User: The target is a NIPSNAP domain-containing protein from Pseudomonadota.
Target sequence: MIYDHRTYCCTPGTIAKHMKLYADHGWETQRRHLGDPVVYGAVETGDVNSYVHIWVFEDAADRARKREAMKNDPDWQAYLAKSAEAGYLVHQVNKILVPAPFFTG
Starting antibody Fv, numbered sequentially along each chain: VH: QVQLVQSGAEVKKPGASVKVSCKAFGYTFTSHLMHWVRQAPGQGLEWVGWINIKRDYTRYAQKFQGRVTMTRDTSISTAYMELSRLRSDDTAVYYCARGGPGDPHALDSWGQGTMVTVSS VL: DIQMTQSPSSVSASVGDRVTIACQASQYVDDLLNWYQQRPGKAPQLLIYKADDLQSGVPSRFSGSGSGTDFTLTINSLQPEDFATYYCQQTNSRNRTFGGGTKLEIK

Predicted complex (target, then binder):
Amino acid sequence: MIYDHRTYCCTPGTIAKHMKLYADHGWETQRRHLGDPVVYGAVETGDVNSYVHIWVFEDAADRARKREAMKNDPDWQAYLAKSAEAGYLVHQVNKILVPAPFFTG
Amino acid sequence: QVQLVQSGAEVKKPGASVKVSCKAFGYTFTSHLMHWVRQAPGQGLEWVGWINIKRDYTRYAQKFQGRVTMTRDTSISTAYMELSRLRSDDTAVYYCARGGPGDPHALDSWGQGTMVTVSS
Amino acid sequence: DIQMTQSPSSVSASVGDRVTIACQASQYVDDLLNWYQQRPGKAPQLLIYKADDLQSGVPSRFSGSGSGTDFTLTINSLQPEDFATYYCQQTNSRNRTFGGGTKLEIK
């Protein structure tokens, strides 16, 4: 089991607009391919123009297979085009986590 | 056709400033990020920063923070990069480059470059 | 900052050869890795984005692979126009850092 930890940074003042764009056009499609995320939330303190979403996969092969299917979905491609046109997102930082030996969930 | 046309070469003394322009053609100027990348003679590429044209918001590489300012004029579809307190190691070709429609982090169209020479 | 190390720094090859160019990141960059071609005296051009997505108009003899920290650009059956310098770039951080470049020269 691995966690795909993703931090996305928005242009100041646009995170709510971006979240609405994602809710309207990307959320259901991404869940269809990746399942439910374990975390999806905006940063309240610190870098407040950022949000974090974390997805779980069996292993790297499972992640690669599901993300490739999502990349090829026309609905996901349409969302990405809308997001690019809106221009809210400025960068992302992605990490892979593995559970600590003592942590069972 | 997407095209980015930059201002001409500049020769500056140390301590001066330079402002490079980049005029965009063939696409909706406000719908894409504009990046700036430099290349010292015989060297590799170095990212300087980007401007969100629509929102007039910028992000700079840490080494340029405090010395670089990126602006734009949407009425003439032109982006600008100004670099202050010039020193000899700022001698480079400065490129503007557009973030792609599907991936704003992929630089899918580049200007011809502007040579900035800093010499005493 | 995430450092990008390209190898080799230069390679000599003949028209028709297969060439591979490596790029290694100092930290995990997911698949957020672009490849650019720069012909002598010209601006760079995007070849590949997100590690393996071919930019529109780029010949299919170019391909990219890798994820995480290790990436490869492959050119199958080199053509005369492919003799250029190639740069990788990571975008999994605030700074967009480039590799040092690999110069592909005619043998």

Advisor: All structures and binding effects here are computed rather than measured, and may be mistaken.

User: With H: and L: marking the antibody's heavy and light chains, and target residues unprefixed, is L:Y28L deleterious to binding?

Advisor: Yes, it is predicted to be deleterious. L:Y28 in CDR-L1 lies against the target's strand residues N94, K95 and I96. The variant has no reliable pose, but leucine probably covers that stretch less well than a broad ring.

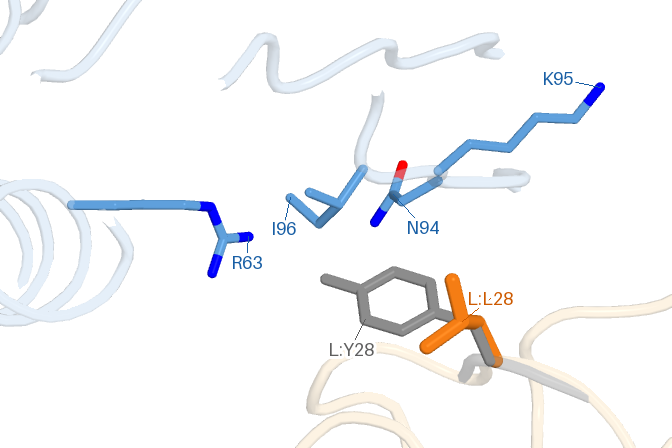
L:Y28L overlaid on the earlier pose, with the old side chain gray, the new one orange, and target R63, N94, K95 and I96 blue. Throughout, dashed lines are the polar contacts of just the one model drawn; some don't hold up in repeat predictions, and the text doesn't count them.

User: What happens to binding in the H:Y57R/L:D53E variant?

Advisor: It is predicted to go down. H:Y57 in CDR-H2 rests on T11, P12 and V90, while L:D53 in CDR-L2 forms a salt bridge with K71. No dependable complex emerges. Arginine brings charge to a largely nonpolar patch and glutamate lengthens the acid, so either could be responsible.

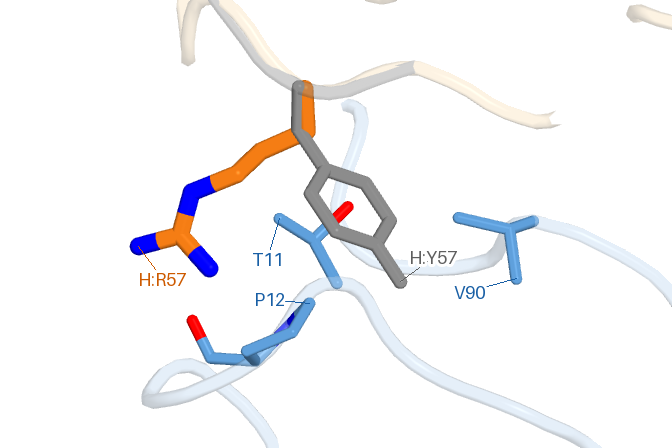
H:Y57R overlaid on the earlier pose, near target T11, P12 and V90.

User: Does H:R55Y reduce affinity for the target?

Advisor: Yes, it reduces predicted affinity. H:R55 in CDR-H2 touches T11, T14 and Y88, close to the similarly charged K17. Tyrosine would remove that repulsion, yet the variant cannot be placed reliably, so the contacts leave the loss unexplained.

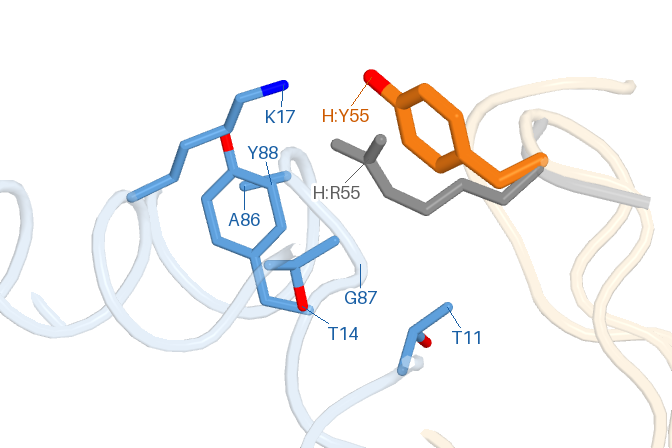
H:R55Y overlaid on the earlier pose, near target T11, T14, K17 and Y88.

User: Is complex formation favoured or disfavoured by H:L33F?

Advisor: Favoured in the predictions, making this the current lead. H:L33 in CDR-H1 has no consistent contact, whereas phenylalanine reaches V90. Hydrogen bonds also appear from H:S31 to E85, H:N52 to T11 and H:K54 to the E85 backbone. The larger ring may fill a gap and settle the neighbouring loops.

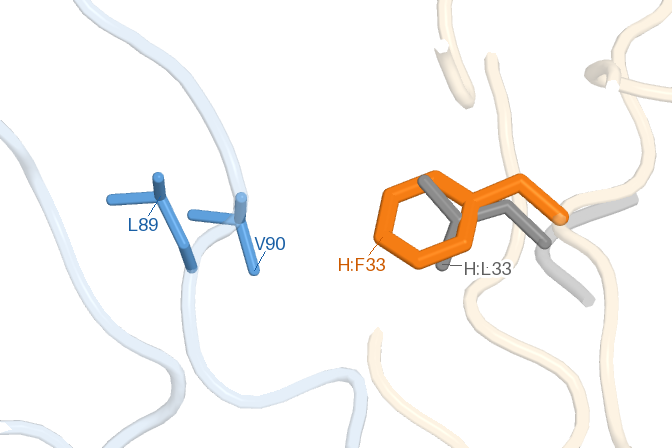
H:L33F beside target L89 and V90.

User: Should I expect H:G102I to leave binding intact, or change it?

Advisor: Expect a change for the better, so it joins H:L33F in the current lead. H:G102 in CDR-H3 makes no lasting contact, but isoleucine meets L80 and A81 on a target helix, probably burying more nonpolar surface. H:P104 also gains contact with A84, while H:K54 trades its E85 backbone bond for packing against A86.

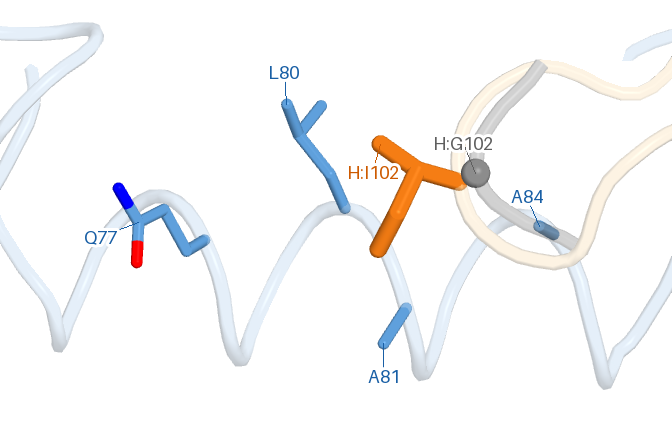
H:G102I beside target Q77, L80, A81 and A84.

User: Is H:P104Q/L:N92Q deleterious to binding?

Advisor: Yes, the prediction is strongly deleterious. In the current lead, H:P104 in CDR-H3 touches A84, and L:N92 in CDR-L3 fits against V93 and N94, hydrogen-bonding to the latter's backbone. The variant lacks a trustworthy pose. Losing proline's rigidity or lengthening the amide could each contribute.

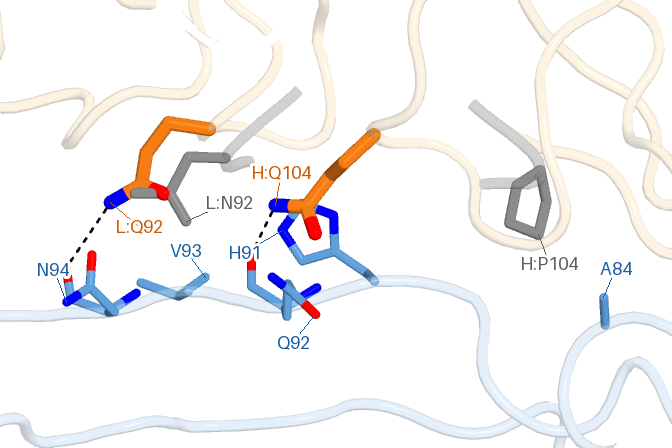
H:P104Q/L:N92Q with target A84, H91, Q92, V93 and N94.

User: What happens to binding with H:F33L?

Advisor: Predicted binding falls, so H:F33 stays. Returning to leucine removes the V90 contact, the H:N52 bond to T11 and the packing of H:K54 against A86. The ring appears useful even with H:I102 present.

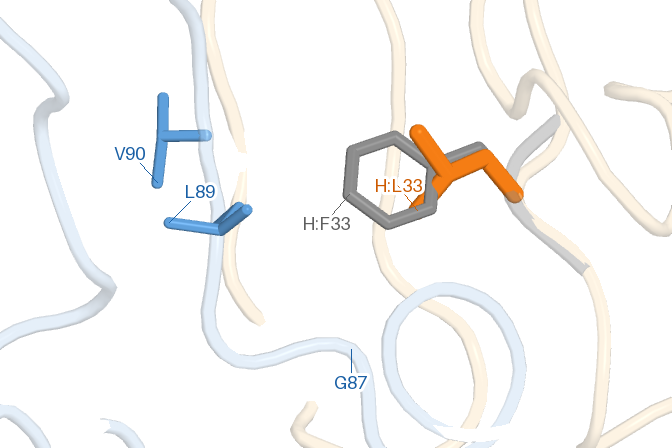
H:F33L beside target G87, L89 and V90.

User: Does H:P104Y/L:N92T reduce affinity?

Advisor: Yes, predicted affinity drops sharply. Without a reliable pose, the fate of the A84, V93 and N94 contacts is unclear. Tyrosine may crowd the helix, or threonine may be too short to bond to the strand, but their effects cannot be separated.

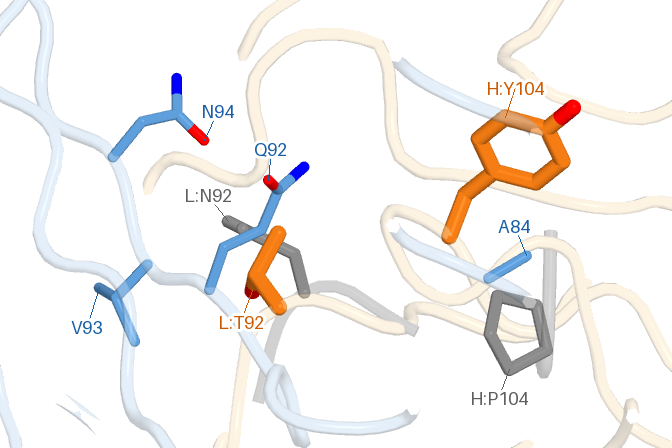
H:P104Y/L:N92T with target A84, Q92, V93 and N94.

User: Does L:N92D favour or disfavour complex formation?

Advisor: It is predicted to disfavour it strongly, with no convincing pose. Aspartate matches asparagine's size but adds a charge and lacks a side-chain hydrogen-bond donor. That plausibly costs the bond to the N94 backbone.

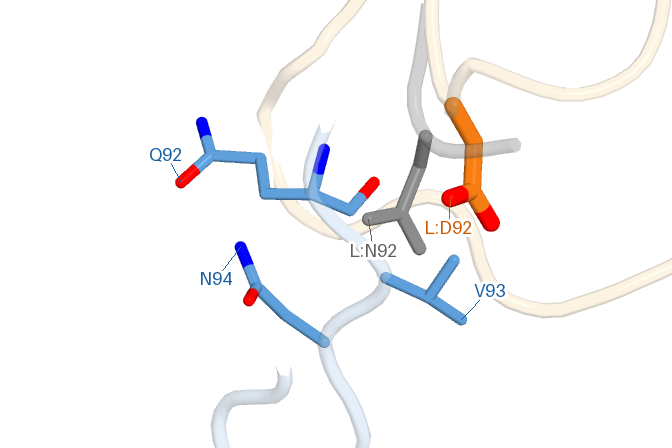
L:N92D overlaid on the earlier pose, near target Q92, V93 and N94.

User: Should I expect L:Y28Q to preserve binding or change it?

Advisor: Expect a large change for the worse. The ring covering N94, K95 and I96 is gone, and the binding arrangement becomes uncertain. Both leucine and glutamine fall short, suggesting that this strand prefers tyrosine's flat aromatic surface.

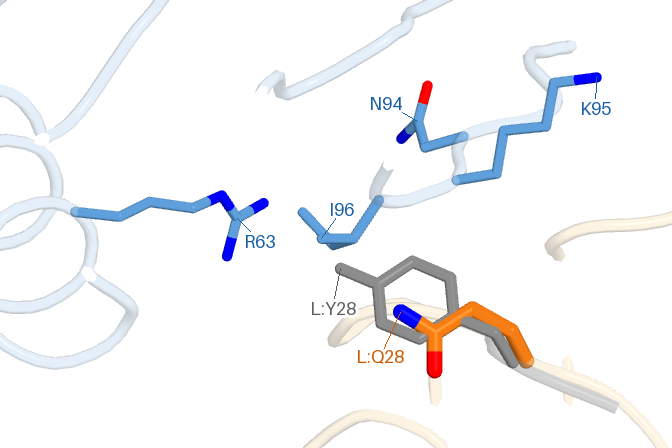
L:Y28Q overlaid on the earlier pose, near target R63, N94, K95 and I96.

User: Is L:R96H deleterious to binding?

Advisor: No, it is predicted to be about neutral, and the current lead keeps arginine. L:R96 in CDR-L3 bonds to the V90 backbone in the starting design but only grazes V90 and H91 in the current lead. Histidine makes no persistent contact, so apparently little is lost.

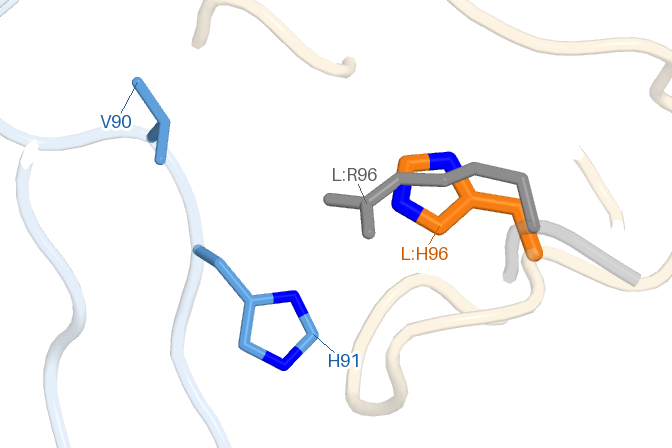
L:R96H beside target V90 and H91.

User: What happens to binding in the H:W50Y/L:R94Y variant?

Advisor: It is predicted to fall steeply. Like H:W50 in CDR-H2, its replacement touches V90, and it adds a hydrogen bond to that residue's backbone. In CDR-L3, however, L:Y94 loses the H91 contact that L:R94 makes. The H:N52 bond to T11 and H:P104 contact with A84 also disappear. These losses may outweigh the new bond, though neither mutation can be singled out.

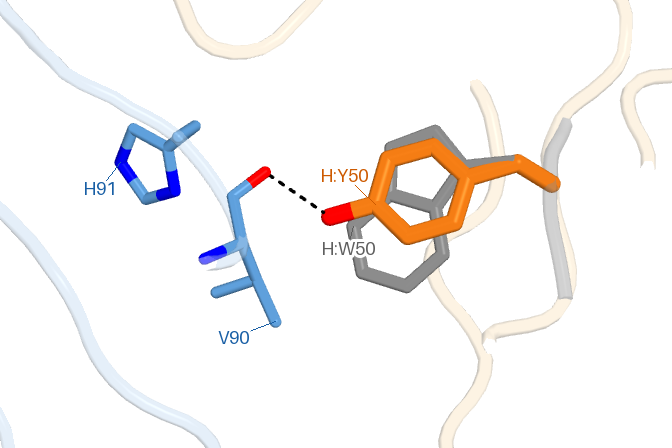
H:W50Y beside target V90 and H91.

User: Does H:I102D reduce affinity?

Advisor: Yes, it greatly reduces predicted affinity. Aspartate gives up isoleucine's contacts with L80 and A81, probably because a charge is poorly suited to that nonpolar patch. H:P104 loses A84, and H:K54 leaves A86 while regaining its E85 backbone bond.

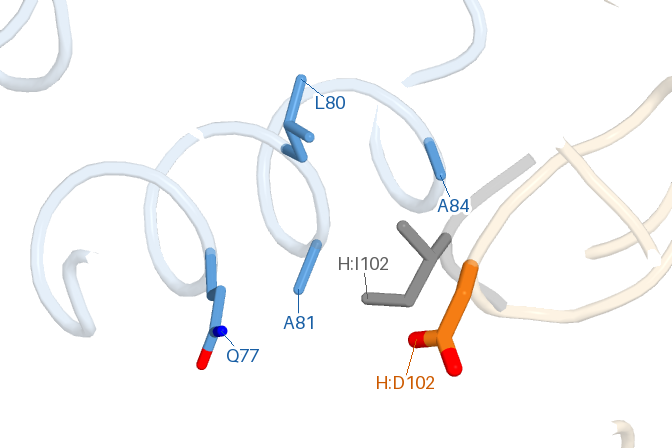
H:I102D beside target Q77, L80, A81 and A84.

User: Is complex formation favoured or disfavoured by L:L32K/L:R94E?

Advisor: Strongly disfavoured in the predictions. L:L32 in CDR-L1 lies against Q92, and L:R94 against H91, but the variant has no dependable pose. One mutation adds a charge and the other reverses one, and either might disturb packing along this strand.

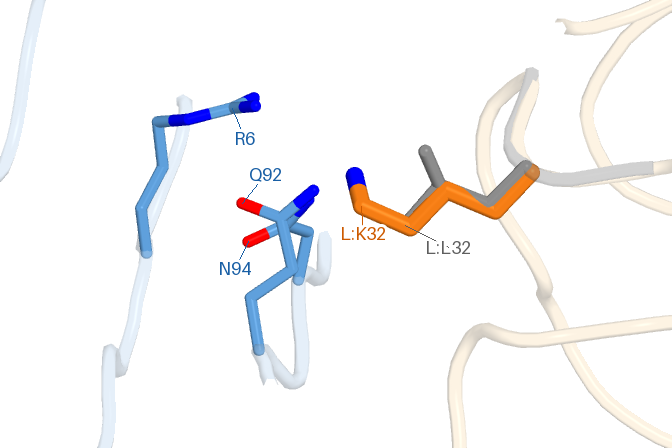
L:L32K overlaid on the earlier pose, near target R6, Q92 and N94.

User: Should I expect H:P101F/L:R96L to leave binding intact, or change it?

Advisor: Expect a large change for the better, and both mutations enter the current lead. H:P101 in CDR-H3 only brushes L80, A81 and A84, whereas phenylalanine lies against A81, A84 and E85. L:L96 has no consistent contact in place of arginine's faint ones. H:K54 regains its E85 backbone bond, while the H:S31 bond to E85, H:N52 bond to T11 and H:P104 contact with A84 are lost. Better helix coverage is a plausible cause, but neither mutation is tested alone.

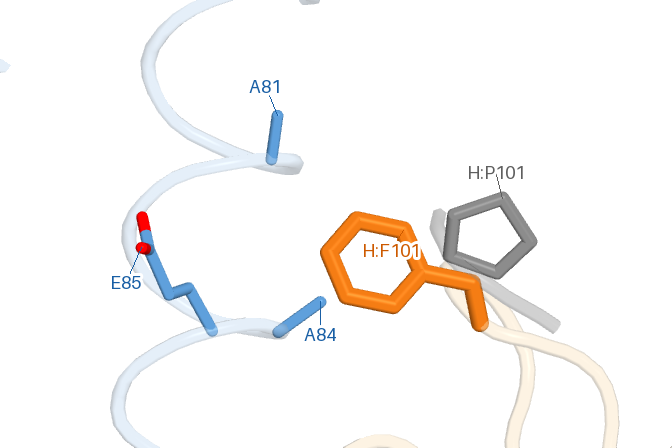
H:P101F beside target A81, A84 and E85.

User: Is L:N92Q on its own deleterious to binding?

Advisor: Yes, it is predicted to be strongly deleterious. Glutamine keeps the V93 contact and N94 backbone bond, and replaces packing against N94 with another hydrogen bond. Backbone bonds also form from L:Q92 and L:S93 to H91. However, H:R59 loses its bond to H91, and L:Y28 loses N94 and K95. The longer side chain may gain bonds at the cost of displacing its neighbours.

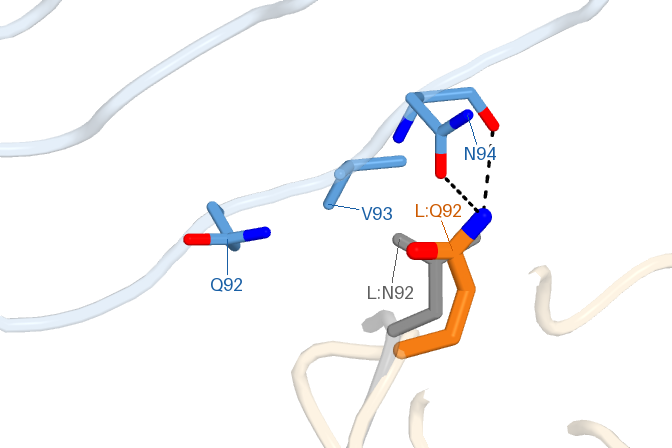
L:N92Q beside target Q92, V93 and N94.

User: Which design ranks best overall?

Advisor: The one carrying H:L33F/H:P101F/H:G102I/L:R96L, which has a confidently modelled interface and is predicted to bind far better than the start.
Its sequence: VH: QVQLVQSGAEVKKPGASVKVSCKAFGYTFTSHFMHWVRQAPGQGLEWVGWINIKRDYTRYAQKFQGRVTMTRDTSISTAYMELSRLRSDDTAVYYCARGGFIDPHALDSWGQGTMVTVSS VL: DIQMTQSPSSVSASVGDRVTIACQASQYVDDLLNWYQQRPGKAPQLLIYKADDLQSGVPSRFSGSGSGTDFTLTINSLQPEDFATYYCQQTNSRNLTFGGGTKLEIK

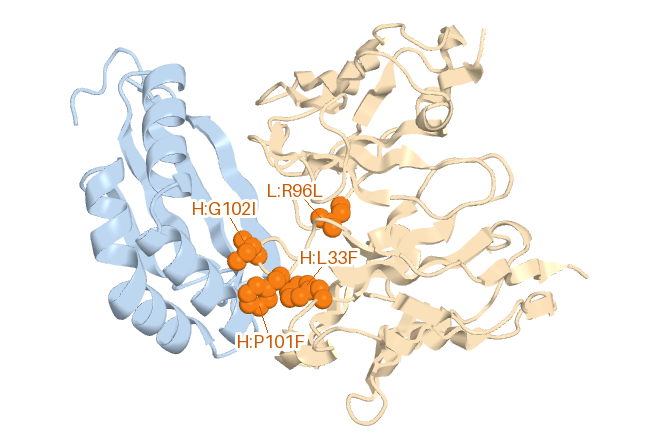
The whole final complex, with the target pale blue, the binder pale orange and side chains that differ from the start as orange spheres.

User: What does this target want from a binder?

Advisor: The predictions favour substantial nonpolar side chains at two patches. Around V90, H:F33 joins the aromatic H:W50 and H:Y57. On the helix spanning L80 to E85, they favour H:I102 and probably H:F101, whose benefit is seen only alongside L:L96.

Along the strand from V93 to I96, they favour the ring of L:Y28 and the short, neutral amide of L:N92. Near T11 and Y88, H:R55 fares better than tyrosine. The modelled interface also pairs L:D30 with R6 and R63, L:D53 with K71, and L:R94 with D47, though no variant isolates these salt bridges. Position L:96 appears tolerant.

The predictions argue against shrinking H:F33 or L:Y28, placing an acid at H:102 or L:92, and lengthening L:N92. Extra hydrogen bonds need not improve predicted binding when existing packing is lost.